Q: What surface does the binder cover on the target, the bacterial lipopolysaccharide export protein LptA? The target sequence is MTRSSKLSLTVAVALAFSLTLPGTGVSQDPSDDPVMYTGIVFSYTPNGFALDGEAEILQGDNRLRANRIEAFTNDNSDLSRVEASGEVFFVTPTQTLRGDRAVYNLQSAEVVLTGNVIVTQGRNVMTGSRLVYNVRTESARMEGAPTPAGNRVQGVFYPNGTTPPDQAD

The starting design, an 83-residue minibinder, is SPISAVDLIKEAFKVLLKIKDGKGKSEDIRKEIRKVQKKFSKLAKESGFFGSFVRFFVLVILVMAAPAFPINLLKKAKKKKES

Backbone model:
Amino acid sequence: MTRSSKLSLTVAVALAFSLTLPGTGVSQDPSDDPVMYTGIVFSYTPNGFALDGEAEILQGDNRLRANRIEAFTNDNSDLSRVEASGEVFFVTPTQTLRGDRAVYNLQSAEVVLTGNVIVTQGRNVMTGSRLVYNVRTESARMEGAPTPAGNRVQGVFYPNGTTPPDQAD
Amino acid sequence: SPISAVDLIKEAFKVLLKIKDGKGKSEDIRKEIRKVQKKFSKLAKESGFFGSFVRFFVLVILVMAAPAFPINLLKKAKKKKES
């Protein structure tokens, strides 16, 4: 039996065992729905925490899935970056978002999704190589994949379906 | 809205660190978690699709707290009977 230096966290887990989220059914706020997760192997990393194994997190009708999600800290143990990788999906009843990798940088307040990026809304589809969402300005932009003619974004839009918010300010 | 998604995820992560470091009483930690959840609810009502994607990273932090702070919401394979 090899000795393991897996210390401290076991005690903290035992002390926090009495915390629960069940019993919030009095008010039926959708945000009070239980958070569900599957396929997760939790590990500590040198600079933070990671979830592996096709991690999937659900609340209500919304779902986030990735093969790996890693949280990184800085020298002060402040969260600095969260990275989802593998096949990243975010799905709601009306829209989906897909890419190979998503990086949320907390200092810049930007989320960057890269690798065969696909956004759908109903029948409308937009594709590109990189999507940048600025959390502070609430603005998103899609960049196209490199081609001999330059970077191009591609999409399919159905006028009878959902109208894009192109004049929304 | 004065509630920032960046500030909310950082707030959630500070609660995770308190659990790891053994700081604070269990009932205070429960209150802090519920405060994060209430702020999450407010942001969810005000945000569109990309905002919702970003806010789901708060739930990632809460899931990361589960081993260190046993929030056993549902850790087994769920009914994946959808297909």

A: It covers a largely hydrophobic face of the target's strands, plus nearby loops, mainly with its first and third helices. All structures and binding changes here are computed, not measured in a lab.

Q: What is the verdict on I9→A, K10→M and L59→D together? Binder I9 rests on target L79, Y104 and L106, K10 on L106, and L59 on V35, I57 and Q59.

A: Strongly detrimental, by prediction, with no reliable pose. Shrinking one hydrophobic contact and charging another could both hurt, but their effects cannot be separated.

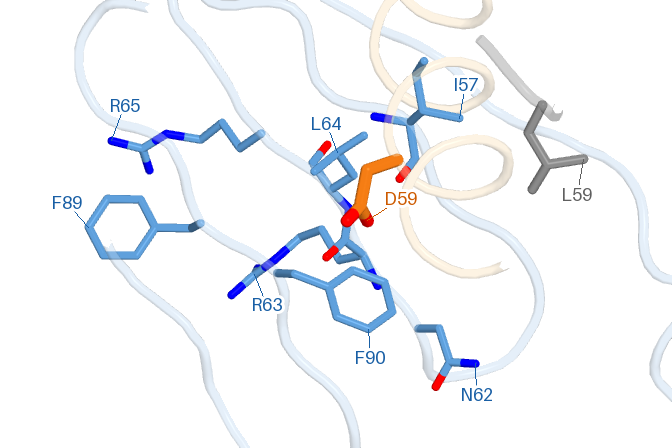
L59→D, laid onto the earlier pose near target I57, L64 and F90, with the old side chain gray, the new one orange and target residues blue. Here and below, any dashes link polar atoms that lie close in one sampled model; only those that persist from model to model count as bonds in the text.

Q: Does M64→I strengthen binding? The methionine lies against target F42, F49, L51 and I69.

A: No, predicted binding weakens and the binder's placement becomes uncertain. Flexible methionine may fit among these residues better than a shorter, branched side chain.

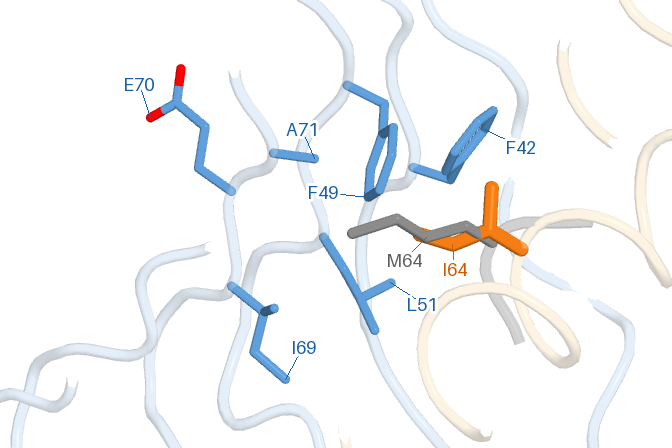
M64→I beside target F42, F49, L51 and I69.

Q: Can V6→E, F53→L and L74→K be regarded as beneficial? Binder V6 contacts target Y104 and A109, F53 meets L64, F90, L97 and V111, and L74 grazes Y37.

A: Yes, highly beneficial in the prediction, and this design becomes the running best. E6 forms a salt bridge with target R136, L53 keeps only F90, and K74 makes no lasting contact. Binder F57 gains target V111, and binder M64 gains A50. The charge pair and repacking may both help, but no mutation can be credited alone.

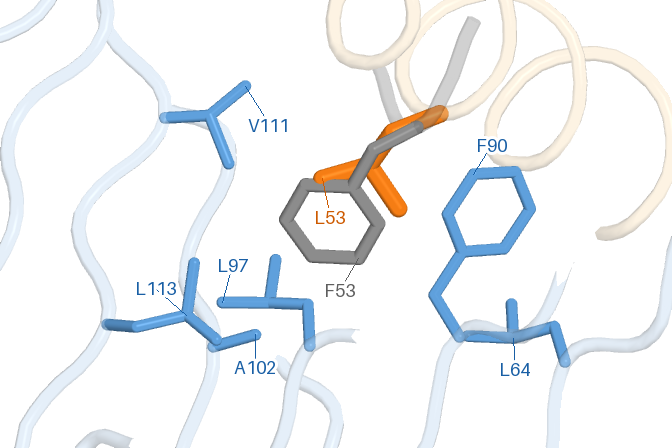
F53→L among target L64, F90, L97 and V111.

Q: What would you expect from F13→G? The ring sits against target F49, T73, D78 and L79.

A: Expect much weaker binding. Glycine only brushes L79. Binder I9, K10 and K20 each lose a contact, and although E6 gains packing, K10 approaches the like-charged target R136. Removing the ring probably leaves a gap and loosens the first helix.

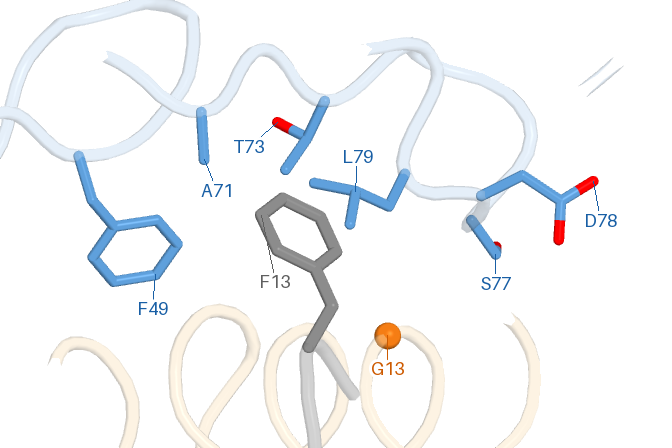
F13→G near target F49, T73, D78 and L79.

Q: What is the verdict on K20→E? The lysine lies along target Y44 and F49.

A: Severely detrimental, as modelled, with no trustworthy pose. Aromatic faces suit a long, positive side chain, and glutamate is shorter and negative, which may explain the loss.

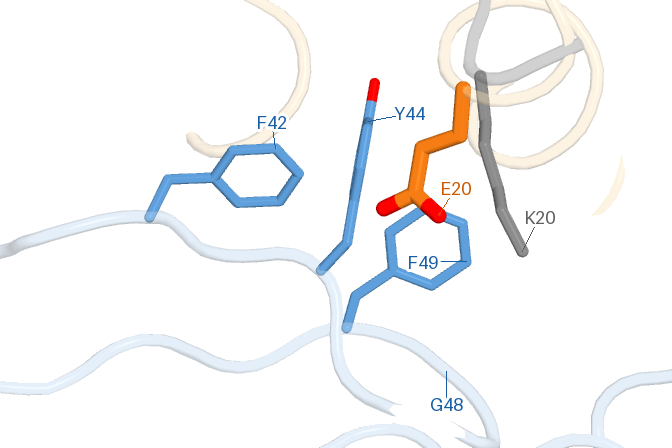
K20→E, laid onto the earlier pose, beside target Y44 and F49.

Q: Do I9→L and L16→R strengthen binding? Binder I9 touches target L79 and Y104, and L16 touches target F49.

A: No, predicted binding gets far weaker, and the binder finds no settled position. The altered shape at 9 or the new charge at 16 could be responsible.

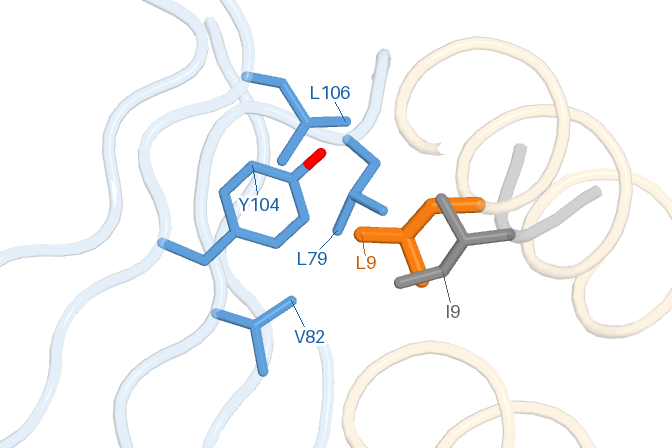
I9→L near target L79, Y104 and L106.

Q: Can E6→W be regarded as beneficial? The glutamate pairs with target R136.

A: No, it is predicted to be very detrimental and yields no dependable complex. Tryptophan cannot form the salt bridge, and is probably too bulky for a spot that accommodated valine.

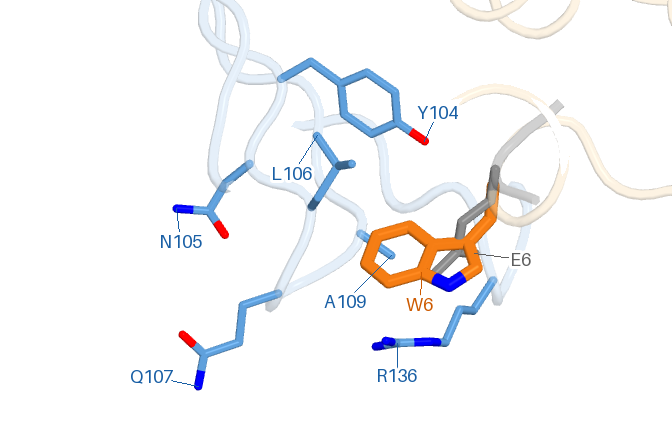
E6→W near target Y104, A109 and R136.

Q: What would you expect from L59→H? The leucine nestles against target V35, I57 and Q59.

A: Expect a steep drop in binding, with the pose left in doubt. Like the earlier aspartate, histidine puts polar atoms where an aliphatic side chain seems to fit.

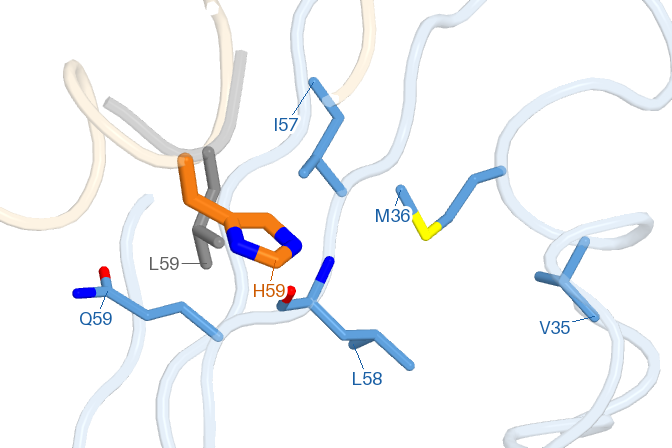
L59→H beside target V35, I57 and Q59.

Q: What is the verdict on F13→I with L43→I? Binder F13 covers target F49, T73, D78 and L79, while L43, in a loop, has no consistent target contact.

A: Heavily detrimental, by prediction, and no convincing pose emerges. Together with the glycine result, this suggests that position 13 needs its broad ring, though L43→I may contribute.

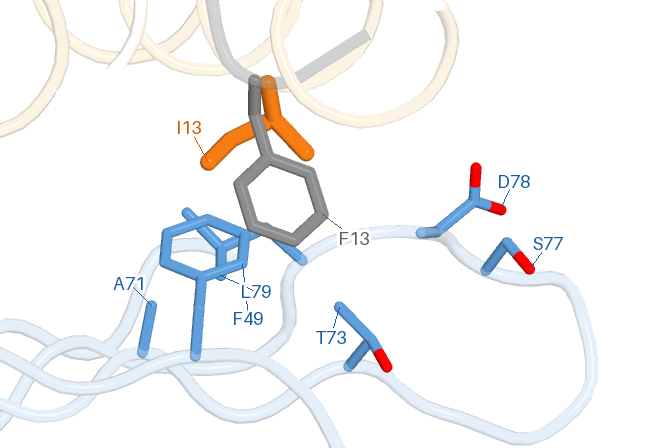
F13→I near target F49, T73 and L79.

Q: Does V60→I strengthen binding? The valine contacts target I57 and I69.

A: No, computed binding falls sharply. Isoleucine adds target L64 and V82, but the binder shifts: its S41 loses a backbone hydrogen bond to target S31, its F56 loses Q59, and its M64 loses A50. One extra carbon seems to overfill the site, so more local contacts need not mean a better fit.

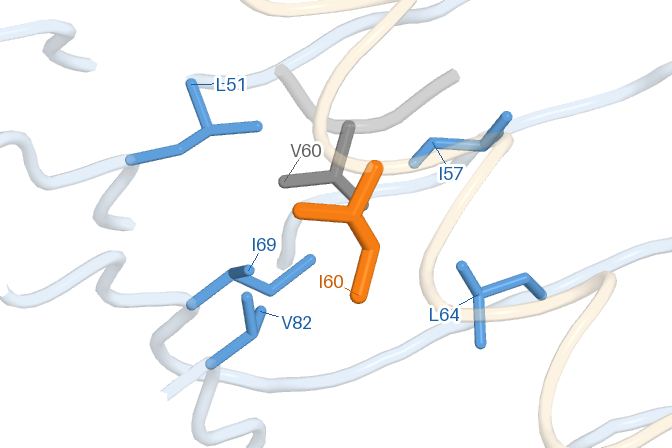
V60→I among target I57, L64, I69 and V82.

Q: Can F57→M be regarded as beneficial? This binder ring meets target V82, Y104 and V111.

A: No, the prediction is strongly unfavorable, with no well-defined pose. Methionine is hydrophobic too, but probably cannot replace a flat, rigid ring here.

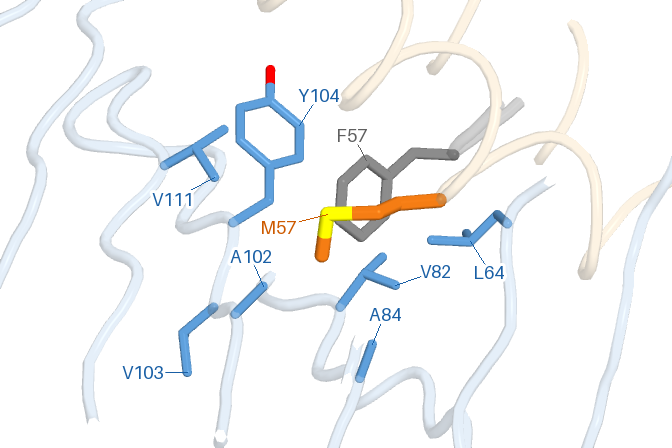
F57→M near target V82, Y104 and V111.

Q: What would you expect from F40→Y, S41→H and F56→L? Binder F40 skims target S31 and Q59, S41 makes a backbone hydrogen bond to S31, and F56 spans I57, L58, Q59, N62, R63, L64 and F90.

A: Expect weaker binding. Y40 just reaches Q59, H41 has no stable contact, and L56 gives up target I57, L58 and Q59. The pose moves, separating binder V54 from target V135 and binder F57 from V111. Both the smaller side chain at 56 and the lost hydrogen bond are plausible causes.

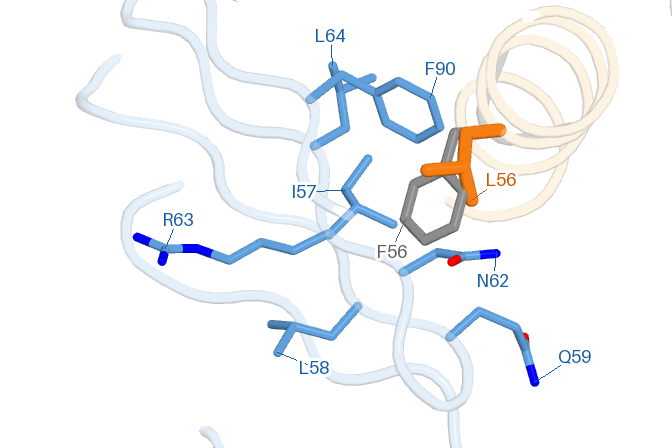
F56→L beside target I57, Q59, L64 and F90.

Q: What is the verdict on K20→R? The lysine rests on target Y44 and F49.

A: Beneficial, by prediction, making this the running best. Arginine keeps both partners, though binder S41 loses its bond to target S31. The contacts alone do not explain the gain, but arginine's flat, positive tip may stack better on aromatic rings, consistent with the glutamate result.

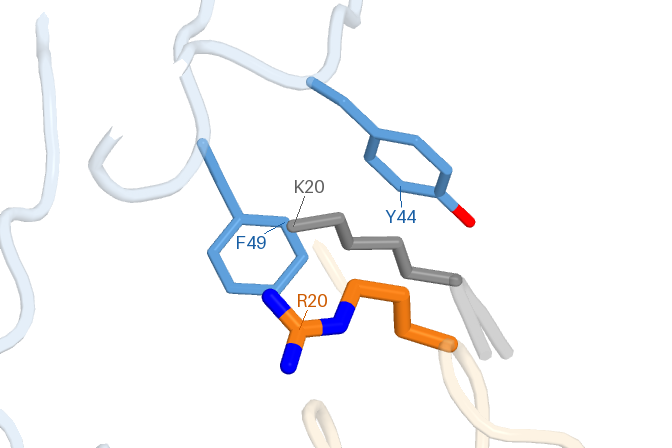
K20→R beside target Y44 and F49.

Q: Do L53→I and L59→F strengthen binding? Binder L53 touches target F90, and L59 touches V35 and I57.

A: No, modelled binding is much weaker. The binder slides, placing I53 on target L97, V111, L131 and Y133, and F59 on I57, Q59, L64 and F90. Binder F49 trades target F90 for V119, T120 and Q121, while binder I9 and L17 lose contacts. Either shape change might displace the third helix.

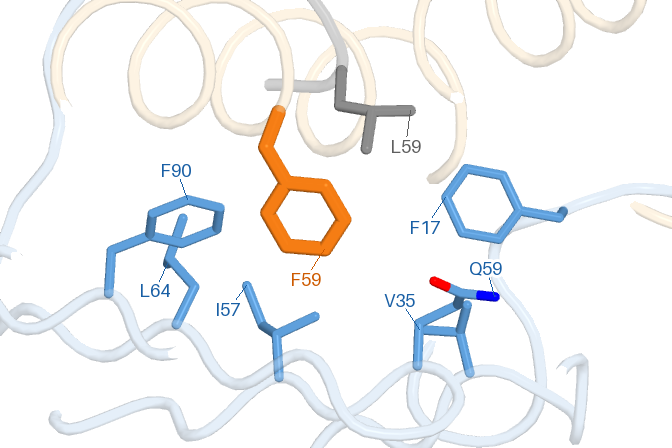
L59→F near target V35, I57, Q59, L64 and F90.

Q: Can F50→L, V54→A and F57→L be regarded as beneficial? Binder F50 lies on target L131, Y133 and A140, V54 on Y104 and Y133, and F57 on V82, A102, Y104 and V111.

A: No, they are predicted to be deeply detrimental, leaving no credible pose. All three shrink hydrophobic side chains, probably underfilling this surface. Only the ring at 57 has separate evidence of mattering.

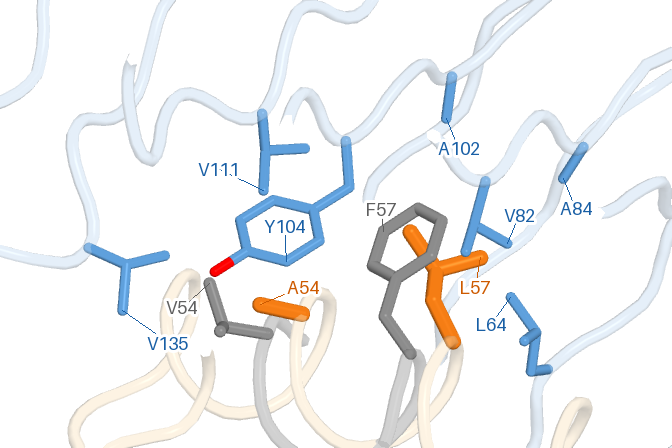
F57→L and V54→A near target V82, Y104, V111 and V135.

Q: What would you expect from S52→K with P67→G? Binder S52 touches target F90, and P67 has no persistent target contact.

A: Expect stronger binding, so this becomes the running best. K52 stays on F90, and G67 lightly touches target F42. Binder F40 now packs against target S31, S41 hydrogen-bonds to D32, and V63 reaches L51. Lysine may cover the ring better, or removing proline may relax the helix; neither is tested alone.

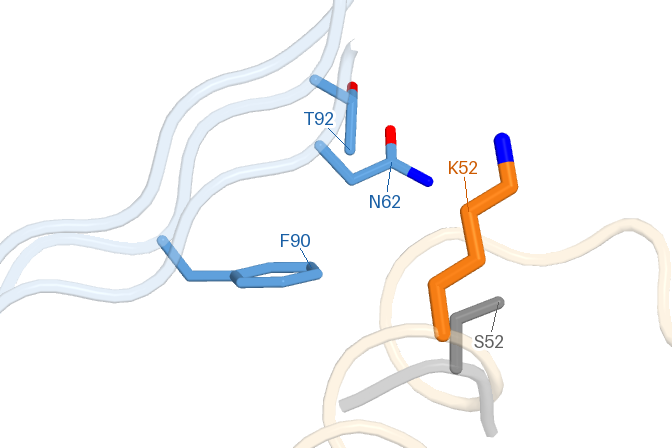
S52→K near target N62, F90 and T92.

Q: What is the verdict on V60→I with M64→I? Binder V60 sits on target I57 and I69, and M64 on F42, F49, A50, L51, E70 and A71.

A: Very detrimental, as computed. I60 adds target F49 and L64, but I64 retains only F42, F49 and L51. Binder R20 gains a hydrogen bond to target T45's backbone, yet binder F13 and L17 come off target F49. Each mutation was unfavorable alone, and they apparently do not compensate for each other.

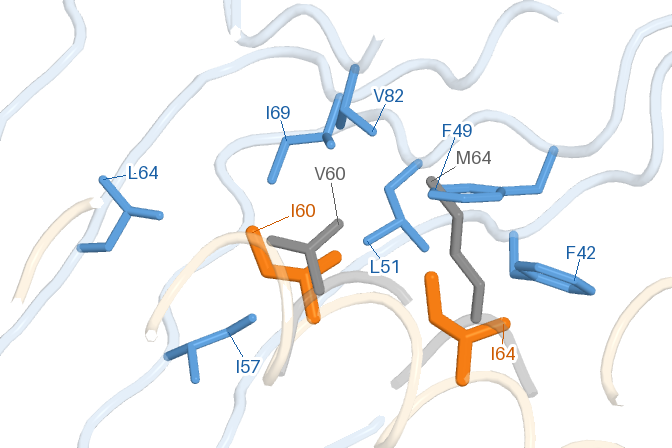
M64→I and V60→I near target F42, F49, L51, I57 and I69.

Q: Does L16→A strengthen binding? The leucine leans on target F49.

A: No, predicted binding is far weaker. Alanine still touches that ring, and binder F57 gains target A102, but binder F13 loses D78, F40 loses S31, and V63 loses L51. Leucine's bulk may brace the binder's helices as well as cover the target.

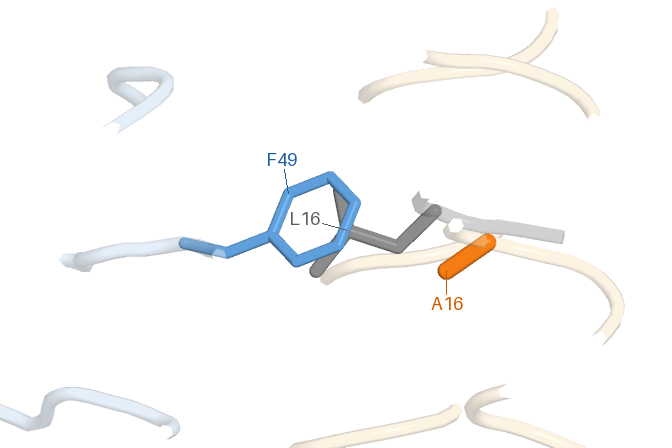
L16→A beside target F49.

Q: Which design is best overall?

A: The one carrying V6→E, F53→L, L74→K, K20→R, S52→K and P67→G. It has a confidently modelled interface and is predicted to bind far better than the start. Its sequence is SPISAEDLIKEAFKVLLKIRDGKGKSEDIRKEIRKVQKKFSKLAKESGFFGKLVRFFVLVILVMAAGAFPINLKKKAKKKKES

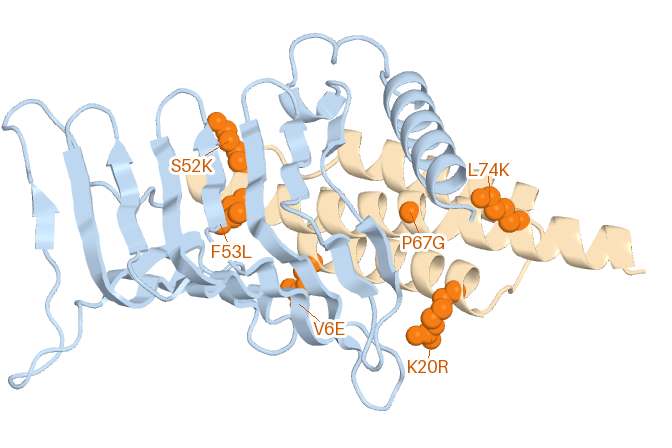
The final complex, with the target pale blue, the binder pale orange and side chains that differ from the start as orange spheres.

Q: What does this target want from a binder?

A: The predictions favor closely fitted hydrophobic side chains along the strands. On the binder's third helix, that means phenylalanine at 57 against target V82, Y104 and V111, leucine at 59, small valine at 60 and flexible methionine at 64. Binder F49, F50 and F56 also make broad contacts, though none is tested alone.

On the first helix, they favor a ring at 13 and leucine at 16, both against target F49, and arginine at 20 over target Y44 and F49. Glutamate at 6, paired with target R136, is also favored, though it arrives with other mutations.

They disfavor shrinking the hydrophobic anchors, isoleucine at 60 or 64, polar groups at 59, a bulky ring at 6 and negative charge at 20.